Nanobody designs against an Archangium CBS domain-containing protein

The target is a CBS domain-containing protein from Archangium, possibly a single domain of it: MWVRDVMARGVAVVRPETSFREAVARMRQSRCPLVVVWDGQDIHGLVTMRALVLGAEAWAQGYPIHGVGDVVSHDFILTHEGEAVTELARRLIHAGARRAIVVDGDMRAVGLVSPLELARVDTTGRASELGPQHPPHQDAEAP

The starting nanobody, numbered sequentially like the target, is: QVQLVESGGGLVQPGRSLRLSCAASGYTSRIILMAWYRQAPGKQRELVASILISGFALYADSVKGRFTISRDNGKNTVYLQMNSLKPEDTAVYYCNVEDSDYWGQGTQVTVSS

A model of the two together, with the target as the first chain:
Amino acid sequence: MWVRDVMARGVAVVRPETSFREAVARMRQSRCPLVVVWDGQDIHGLVTMRALVLGAEAWAQGYPIHGVGDVVSHDFILTHEGEAVTELARRLIHAGARRAIVVDGDMRAVGLVSPLELARVDTTGRASELGPQHPPHQDAEAP
Amino acid sequence: QVQLVESGGGLVQPGRSLRLSCAASGYTSRIILMAWYRQAPGKQRELVASILISGFALYADSVKGRFTISRDNGKNTVYLQMNSLKPEDTAVYYCNVEDSDYWGQGTQVTVSS
């Protein structure tokens, strides 16, 4: 089973200078519960809805906080669609990260893997999803 | 690995105070958002208070004015000062980091005469 089989799609991508209110609007229109922050070259990280809401409220109350770049979480690693889910899970544990941002060959965010997505493969039920009935998907991968 | 350890709960009489703490370990980057949730028997887990790394905080209406969230960024520790406790505050209290789906064991708070 590969990352492309479990990842959440429709990730909103914004720039670090994007306002909190605009980022909230973008997230509510998307299917992903997080916003990815990207400066056109590098992924800075991700921001949750609660962080956006608090950031927007802090800004409205005059705190020195200006855009989504001020609440970016670095609690992530990068992955790609062709990585095995079991290997990604090991990398998340090793890095102490709870989430992975799925990128394509141009470093564009195309998906997200969180504990929720990993739980969809975890039945009794994790071993049966990752067992011998699903050989590696390398022959079907066509860039 | 990431661990969340809540402490400071107990059995107290109405009107008394408790201070909860939660140490977050296993994080390699600074923690932007920390929060306290609570779950009473038979109910869904609900947000109590949240705090940004800047110190800006928001509260649920049911605890506003009685509870204060704070954090020590150097220790990755979040606190909840609970004053004027009511029986309705009886719950297991959990901390949360970065809106993750990871939860510790929580700490029981029981407010009873």

All structures and binding outcomes here are computed predictions, not measurements.

The first design is E98T+Y102M, both in CDR3. The nanobody's Glu98 hydrogen bonds to target Ser73 and, through its backbone, to target Arg99, while Tyr102 rests against target Arg98. The pair is predicted to be very harmful. The model cannot place this variant reliably. Threonine may be too short to reach Ser73, though losing the aromatic ring could also matter.

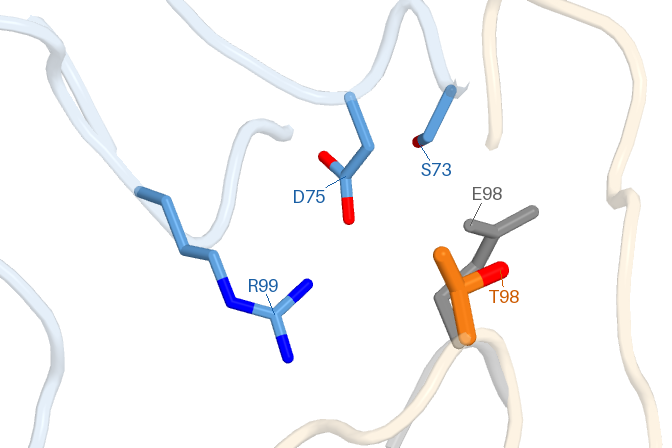
E98T overlaid on the baseline pose, with the old side chain gray, the new one orange, and target Ser73, Asp75 and Arg99 blue. Each close-up shows one of several predicted models, with close polar atoms joined by dashes; only those that persist from model to model count as bonds in the text.

I32L+E98D changes Ile32 in CDR1, which sits against target Val71 and Val72, and shortens Glu98, the partner of target Ser73. This design is predicted to bind more weakly. The nanobody shifts, Leu32 adds a contact with Ser73, and Asp98 keeps its hydrogen bond there. However, its carboxylate lies near target Asp75, and repulsion may outweigh the gains.

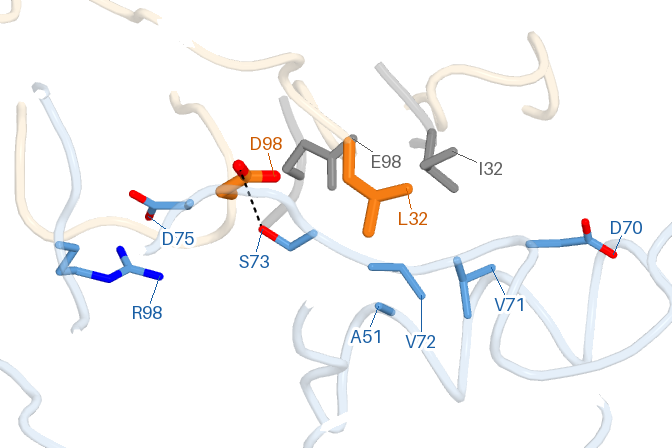
I32L+E98D with target Val71, Val72, Ser73 and Asp75.

In L52D+L58I+Y102F, the CDR2 residue Leu52 starts out against target Leu54 and Val71, Leu58 against target Leu54 and Glu57, and Tyr102 against target Arg98. The combination is predicted to bind far more weakly, with no dependable pose. Asp52 is the likeliest cause, since pressing a charge against hydrophobic side chains costs it its surrounding water.

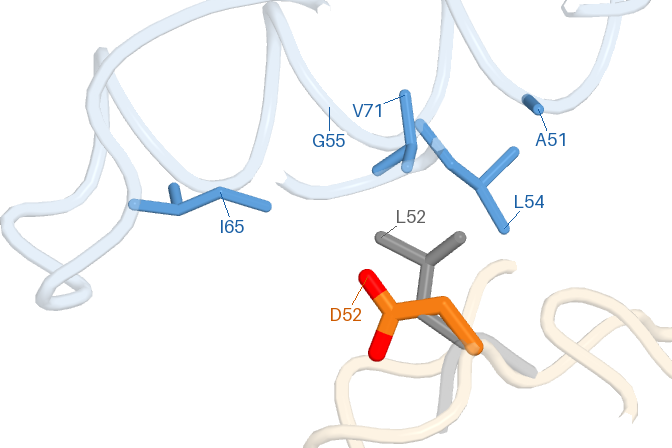
L52D overlaid on the baseline pose, with target Leu54 and Val71.

Next comes F56P+A57K+E98D. Phe56 in CDR2 covers target Glu57, Ala58, Gln61 and Tyr63, the nanobody's Ala57 has no consistent partner, and Glu98 bonds to target Ser73. These mutations are predicted to be strongly harmful, and the binding mode becomes uncertain. Proline removes a broad aromatic surface and may distort the loop, but its share of the damage is unknown.

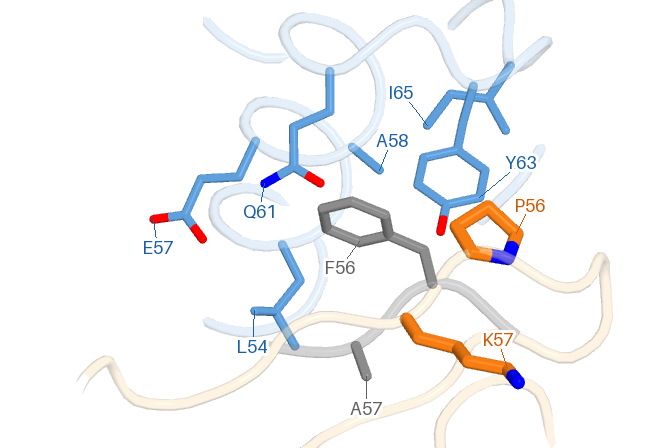
F56P+A57K with target Glu57, Ala58, Gln61 and Tyr63.

E98V+S100V replaces Glu98, with its bonds to target Ser73 and Arg99, and Ser100, which only grazes target Arg98 and Arg99. Much weaker binding is predicted, and no trustworthy complex forms. Valine side chains cannot hydrogen bond, so they probably suit this polar, charged patch poorly.

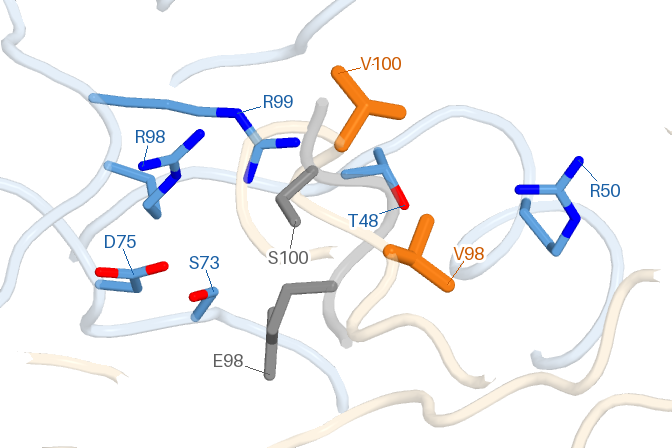
E98V+S100V overlaid on the baseline pose, with target Ser73, Asp75, Arg98 and Arg99.

S50G+L52F+F56Q alters CDR2. Ser50 brushes target Arg50 and Leu54, Leu52 meets target Leu54 and Val71, and Phe56 lies over the target's Glu57 to Tyr63 stretch. The set is predicted to be very harmful, leaving the nanobody's position unresolved. Phenylalanine may crowd position 52, while glutamine gives up the ring at 56.

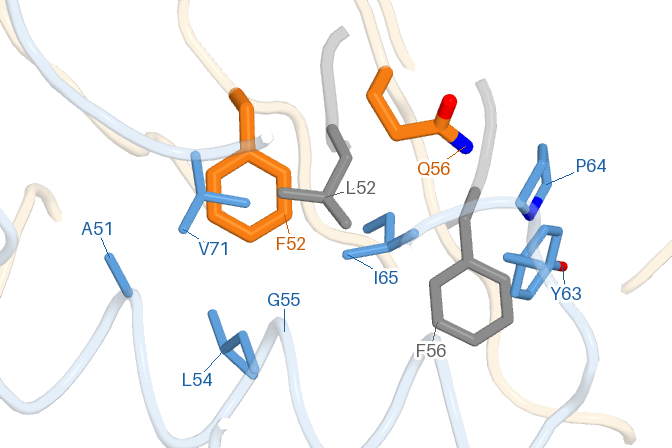
L52F and F56Q with target Leu54, Tyr63 and Val71.

S54Y+F56A+E98D changes the nanobody's Ser54, which has no lasting contact, along with Phe56 by target Tyr63 and Glu98 by target Ser73. It is predicted to be harmless, leaving the baseline as it is. In a shifted pose, Tyr54 lies against target Tyr63, Ile65 and Asp70 and hydrogen bonds to the Asp70 backbone. Ala56 retains only target Ala58 and Tyr63, and Asp98 still bonds to Ser73. The new ring may compensate for the lost one.

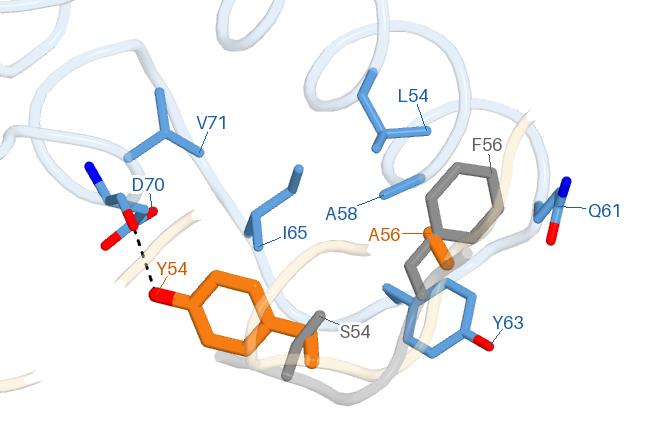
S54Y and F56A with target Ala58, Tyr63, Ile65 and Asp70.

S50T+S100E replaces serines that make only glancing contact, Ser50 with target Arg50 and Leu54, and Ser100 with target Arg98 and Arg99. The design is predicted to bind more tightly and becomes the baseline. Thr50 settles against Leu54, and Glu100 forms salt bridges with target Arg98 and Arg99, plausibly outweighing its closeness to target Asp75. As the pose shifts, the nanobody's Arg30 gains a hydrogen bond to the target Val72 backbone, while Glu98 loses its bond to Ser73.

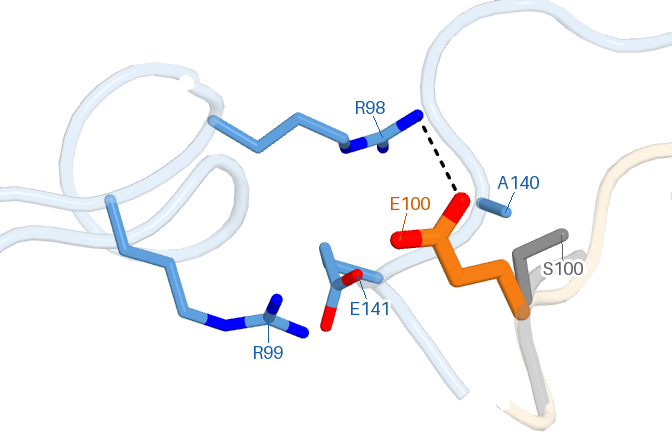
S100E with target Arg98 and Arg99, the earlier nanobody overlaid on the new pose.

R30P+I32N+T50S follows. Arg30 bonds to the target Val72 backbone and touches His74, Ile32 lies along target Val71, Val72 and Ser73, and Thr50 meets target Leu54. The mutations are predicted to be helpful and are carried forward. Asn32 hydrogen bonds to the backbone of Val71 and Val72, which isoleucine's side chain cannot do, and this may drive the gain. Pro30 only skims His74, and the restored Ser50 still meets Leu54. The pose moves, bringing the nanobody's Val2 against target Gly96 and Arg98, and Tyr27 against target Asp75.

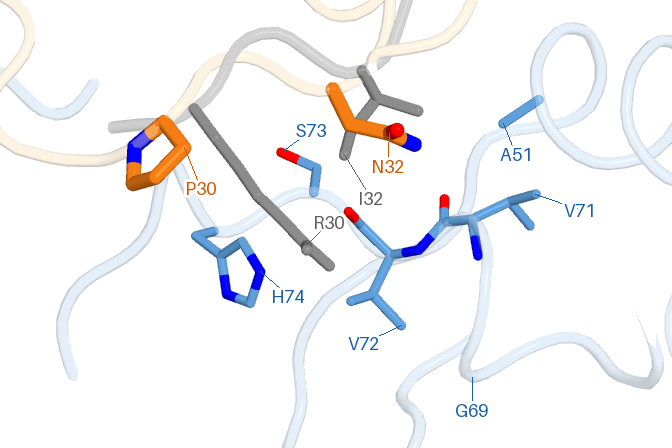
R30P and I32N with target Val71, Val72, Ser73 and His74.

In S50D+S54G+F56M, Ser50 starts against target Leu54, Ser54 touches target Tyr63 and bonds to it through its own backbone, and Phe56 spans target Glu57, Ala58, Gln61 and Tyr63. This variant is predicted to bind much more weakly and has no well-defined placement. A carboxylate beside Leu54 is probably unfavorable, and the other mutations may loosen the loop's fit.

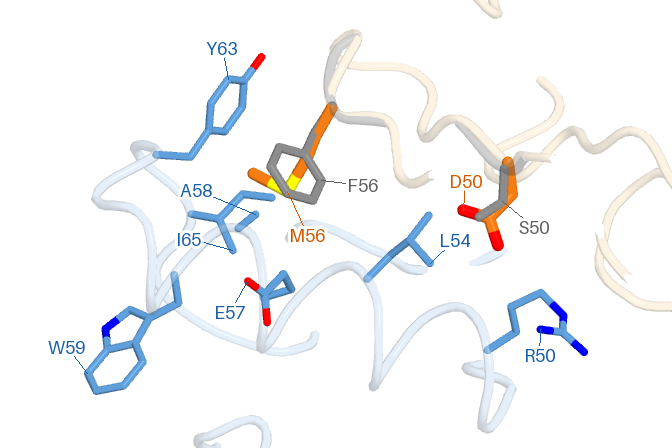
S50D and F56M overlaid on the baseline pose, with target Arg50, Leu54, Glu57 and Tyr63.

S29F+L58M+E100T involves every CDR. Ser29 touches target His74, Leu58 meets target Leu54 and Glu57, and Glu100 pairs with target Arg98 and Arg99 while sitting near Asp75. Tighter binding is predicted, making this the new baseline. Phe29 spreads over target His74, Asp75 and Ala97, and Met58 extends to target Val53. Thr100 stays against Arg98, giving up the salt bridges but also the repulsion from Asp75. Broader packing and relief of that repulsion could both contribute, despite a few contacts lost elsewhere.

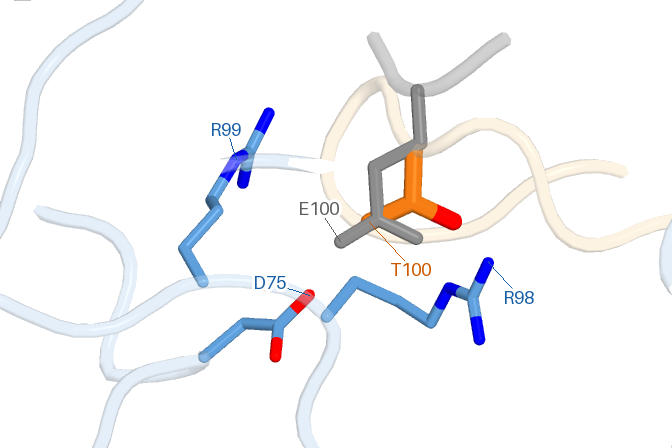
E100T with target Asp75, Arg98 and Arg99.

N32K+S50D+L52D swaps out Asn32, which bonds to the backbone of target Val71 and Val72, plus Ser50 and Leu52, both against target Leu54. It is predicted to be severely harmful, and the model finds no convincing arrangement. Lysine is unlikely to reproduce asparagine's short-range bonds, and the aspartates put charge against a hydrophobic residue.

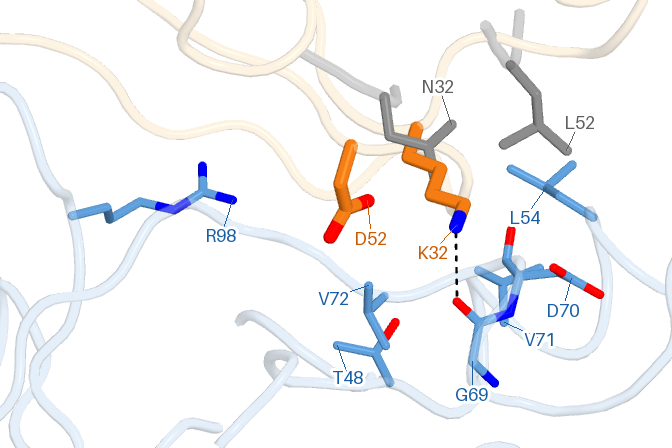
N32K and L52D with target Leu54, Val71 and Val72.

N32G+L52A+D99A trims Asn32 at the target's Val71 and Val72, Leu52 at target Leu54, and Asp99, which hydrogen bonds to target Thr48 and forms a salt bridge with target Arg50. The predicted binding is far weaker, with the pose left in doubt. Each mutation removes an interacting side chain, so the losses probably add up.

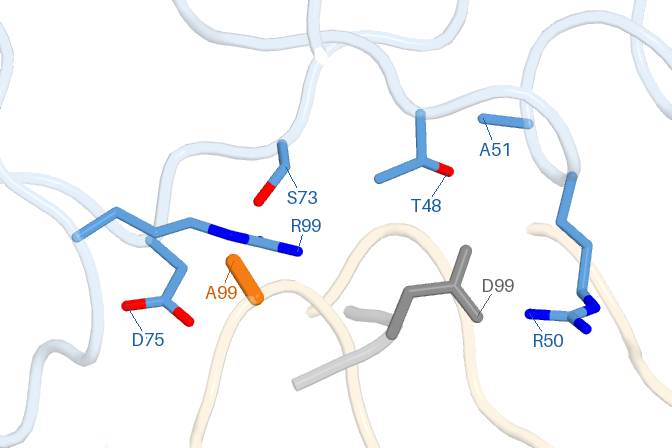
D99A overlaid on the baseline pose, with target Thr48, Arg50 and Arg99.

P30I+S54R changes Pro30, which rests on target His74, and Ser54, which has no stable partner in this baseline. The pair is predicted to be harmless but no better, and is not kept. Arg54 bonds to target Tyr63 through its own backbone and also to the backbone of target Pro64, and the nanobody's Trp103 reaches target Pro135. Meanwhile Ile30 hardly meets His74, and Asn32 loses its bond to Val71. Gains and losses appear to cancel.

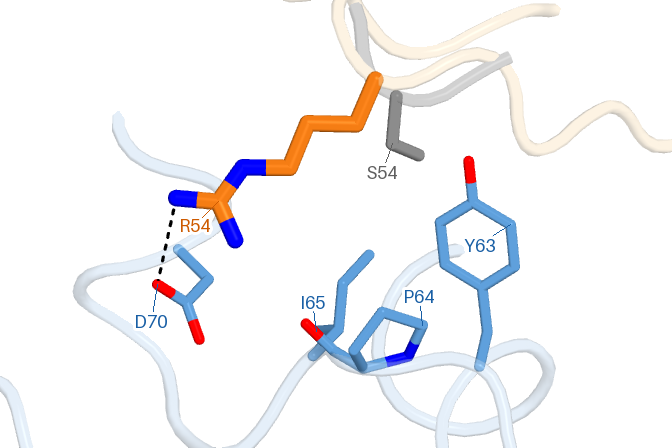
S54R with target Tyr63, Pro64, Ile65 and Asp70.

L52P+S54N+D101N replaces Leu52 against target Leu54, the unengaged Ser54, and Asp101, which forms a salt bridge with target Arg98 and touches target Pro115. The design is predicted to bind far more weakly and cannot be positioned with confidence. Proline may disturb the CDR2 backbone, and neutral Asn101 cannot keep the salt bridge.

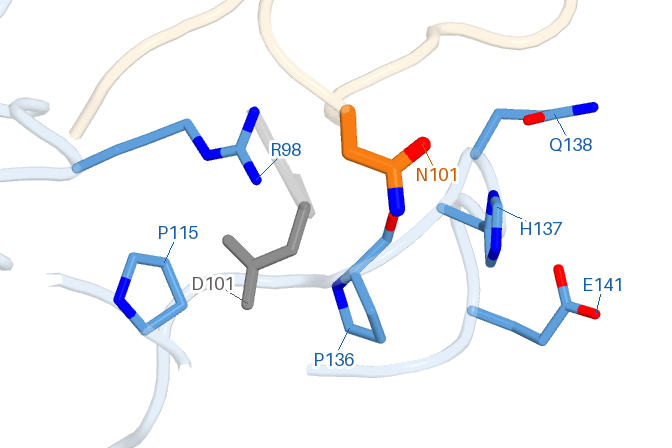
D101N with target Arg98 and Pro115.

N32I+E98D exchanges Asn32, bonded to the target backbone at Val71 and Val72, and Glu98, which here bonds to target Ser73 and Arg99 and touches Asp75. The pair is predicted to be very harmful. Ile32 lies along Val71, Val72 and Ser73 without the hydrogen bonds, and Asp98 keeps its bonds but brings its charge close to Asp75. The pose shifts, and the nanobody's Thr28, Pro30 and Asp99 lose their hold on target Ala95, His74 and Thr48, respectively. Since E98D also occurs in a harmless design, its cost may depend on whether it approaches Asp75.

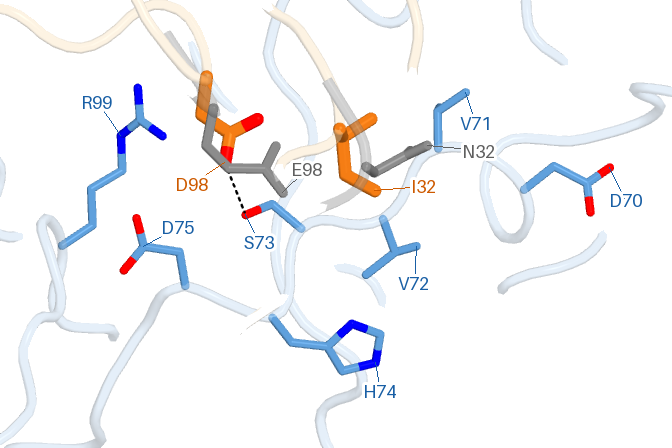
N32I+E98D with target Val71, Val72, Ser73 and Asp75.

S54V+F56Q+D99E alters the unpartnered Ser54, Phe56 on target Leu54, Glu57, Ala58, Gln61 and Tyr63, and Asp99 at target Thr48 and Arg50. Binding is predicted to be much weaker, with no reliable pose. Glu99 preserves the charge but may be too long for the same bonds, and Gln56 lacks the ring's broad surface.

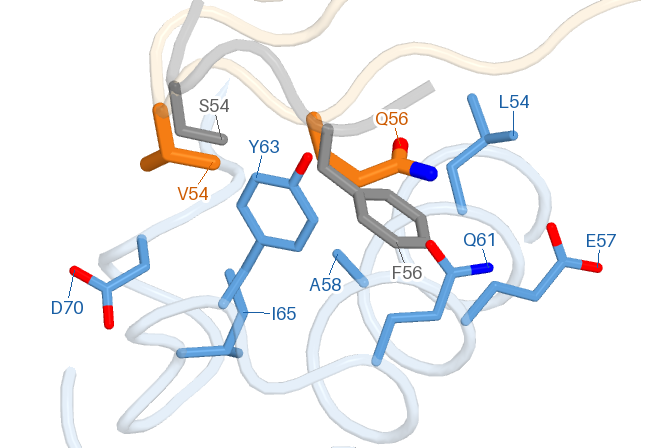
S54V and F56Q with target Leu54, Glu57, Gln61 and Tyr63.

The best design is the baseline reached with S29F+L58M+E100T. It differs from the start by S29F+R30P+I32N+L58M+S100T, has a confidently modelled interface, and is predicted to bind far more tightly: QVQLVESGGGLVQPGRSLRLSCAASGYTFPINLMAWYRQAPGKQRELVASILISGFAMYADSVKGRFTISRDNGKNTVYLQMNSLKPEDTAVYYCNVEDTDYWGQGTQVTVSS

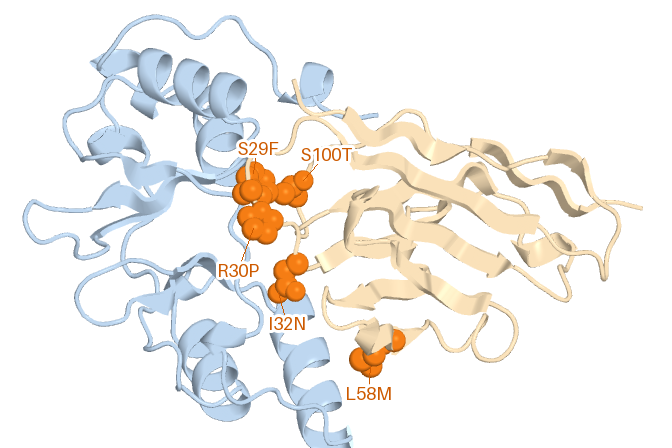
The final complex, with the target pale blue, the nanobody pale orange, and side chains that differ from the start as orange spheres.

The predictions favor a binder that matches each patch of this target, although no mutation is tested alone and individual roles are inferred. In CDR1, they favor a short hydrogen-bonding side chain, Asn32, facing the backbone of target Val71 and Val72, and an aromatic Phe29 over target His74, Asp75 and Ala97. In CDR2, they favor uncharged packing around target Leu54, from a small Ser50 and hydrophobic Leu52 and Met58, with Phe56 reaching Tyr63. The nanobody's position 54 accepts tyrosine or arginine in some combinations, without net gain.

In CDR3, the predictions favor Glu98 for target Ser73, Asp99 for target Thr48 and Arg50, a neutral Thr100, and Asp101 for target Arg98. Framework Tyr37 and Leu47 also hold target Arg50. They argue against aspartate at binder positions 50 or 52, proline at 52 or 56, losing the ring at 56 without a replacement nearby, and crowding target Asp75 with negative charge. Every design that replaces Leu52 or Asp99 is predicted to bind far more weakly, so both are best left in place.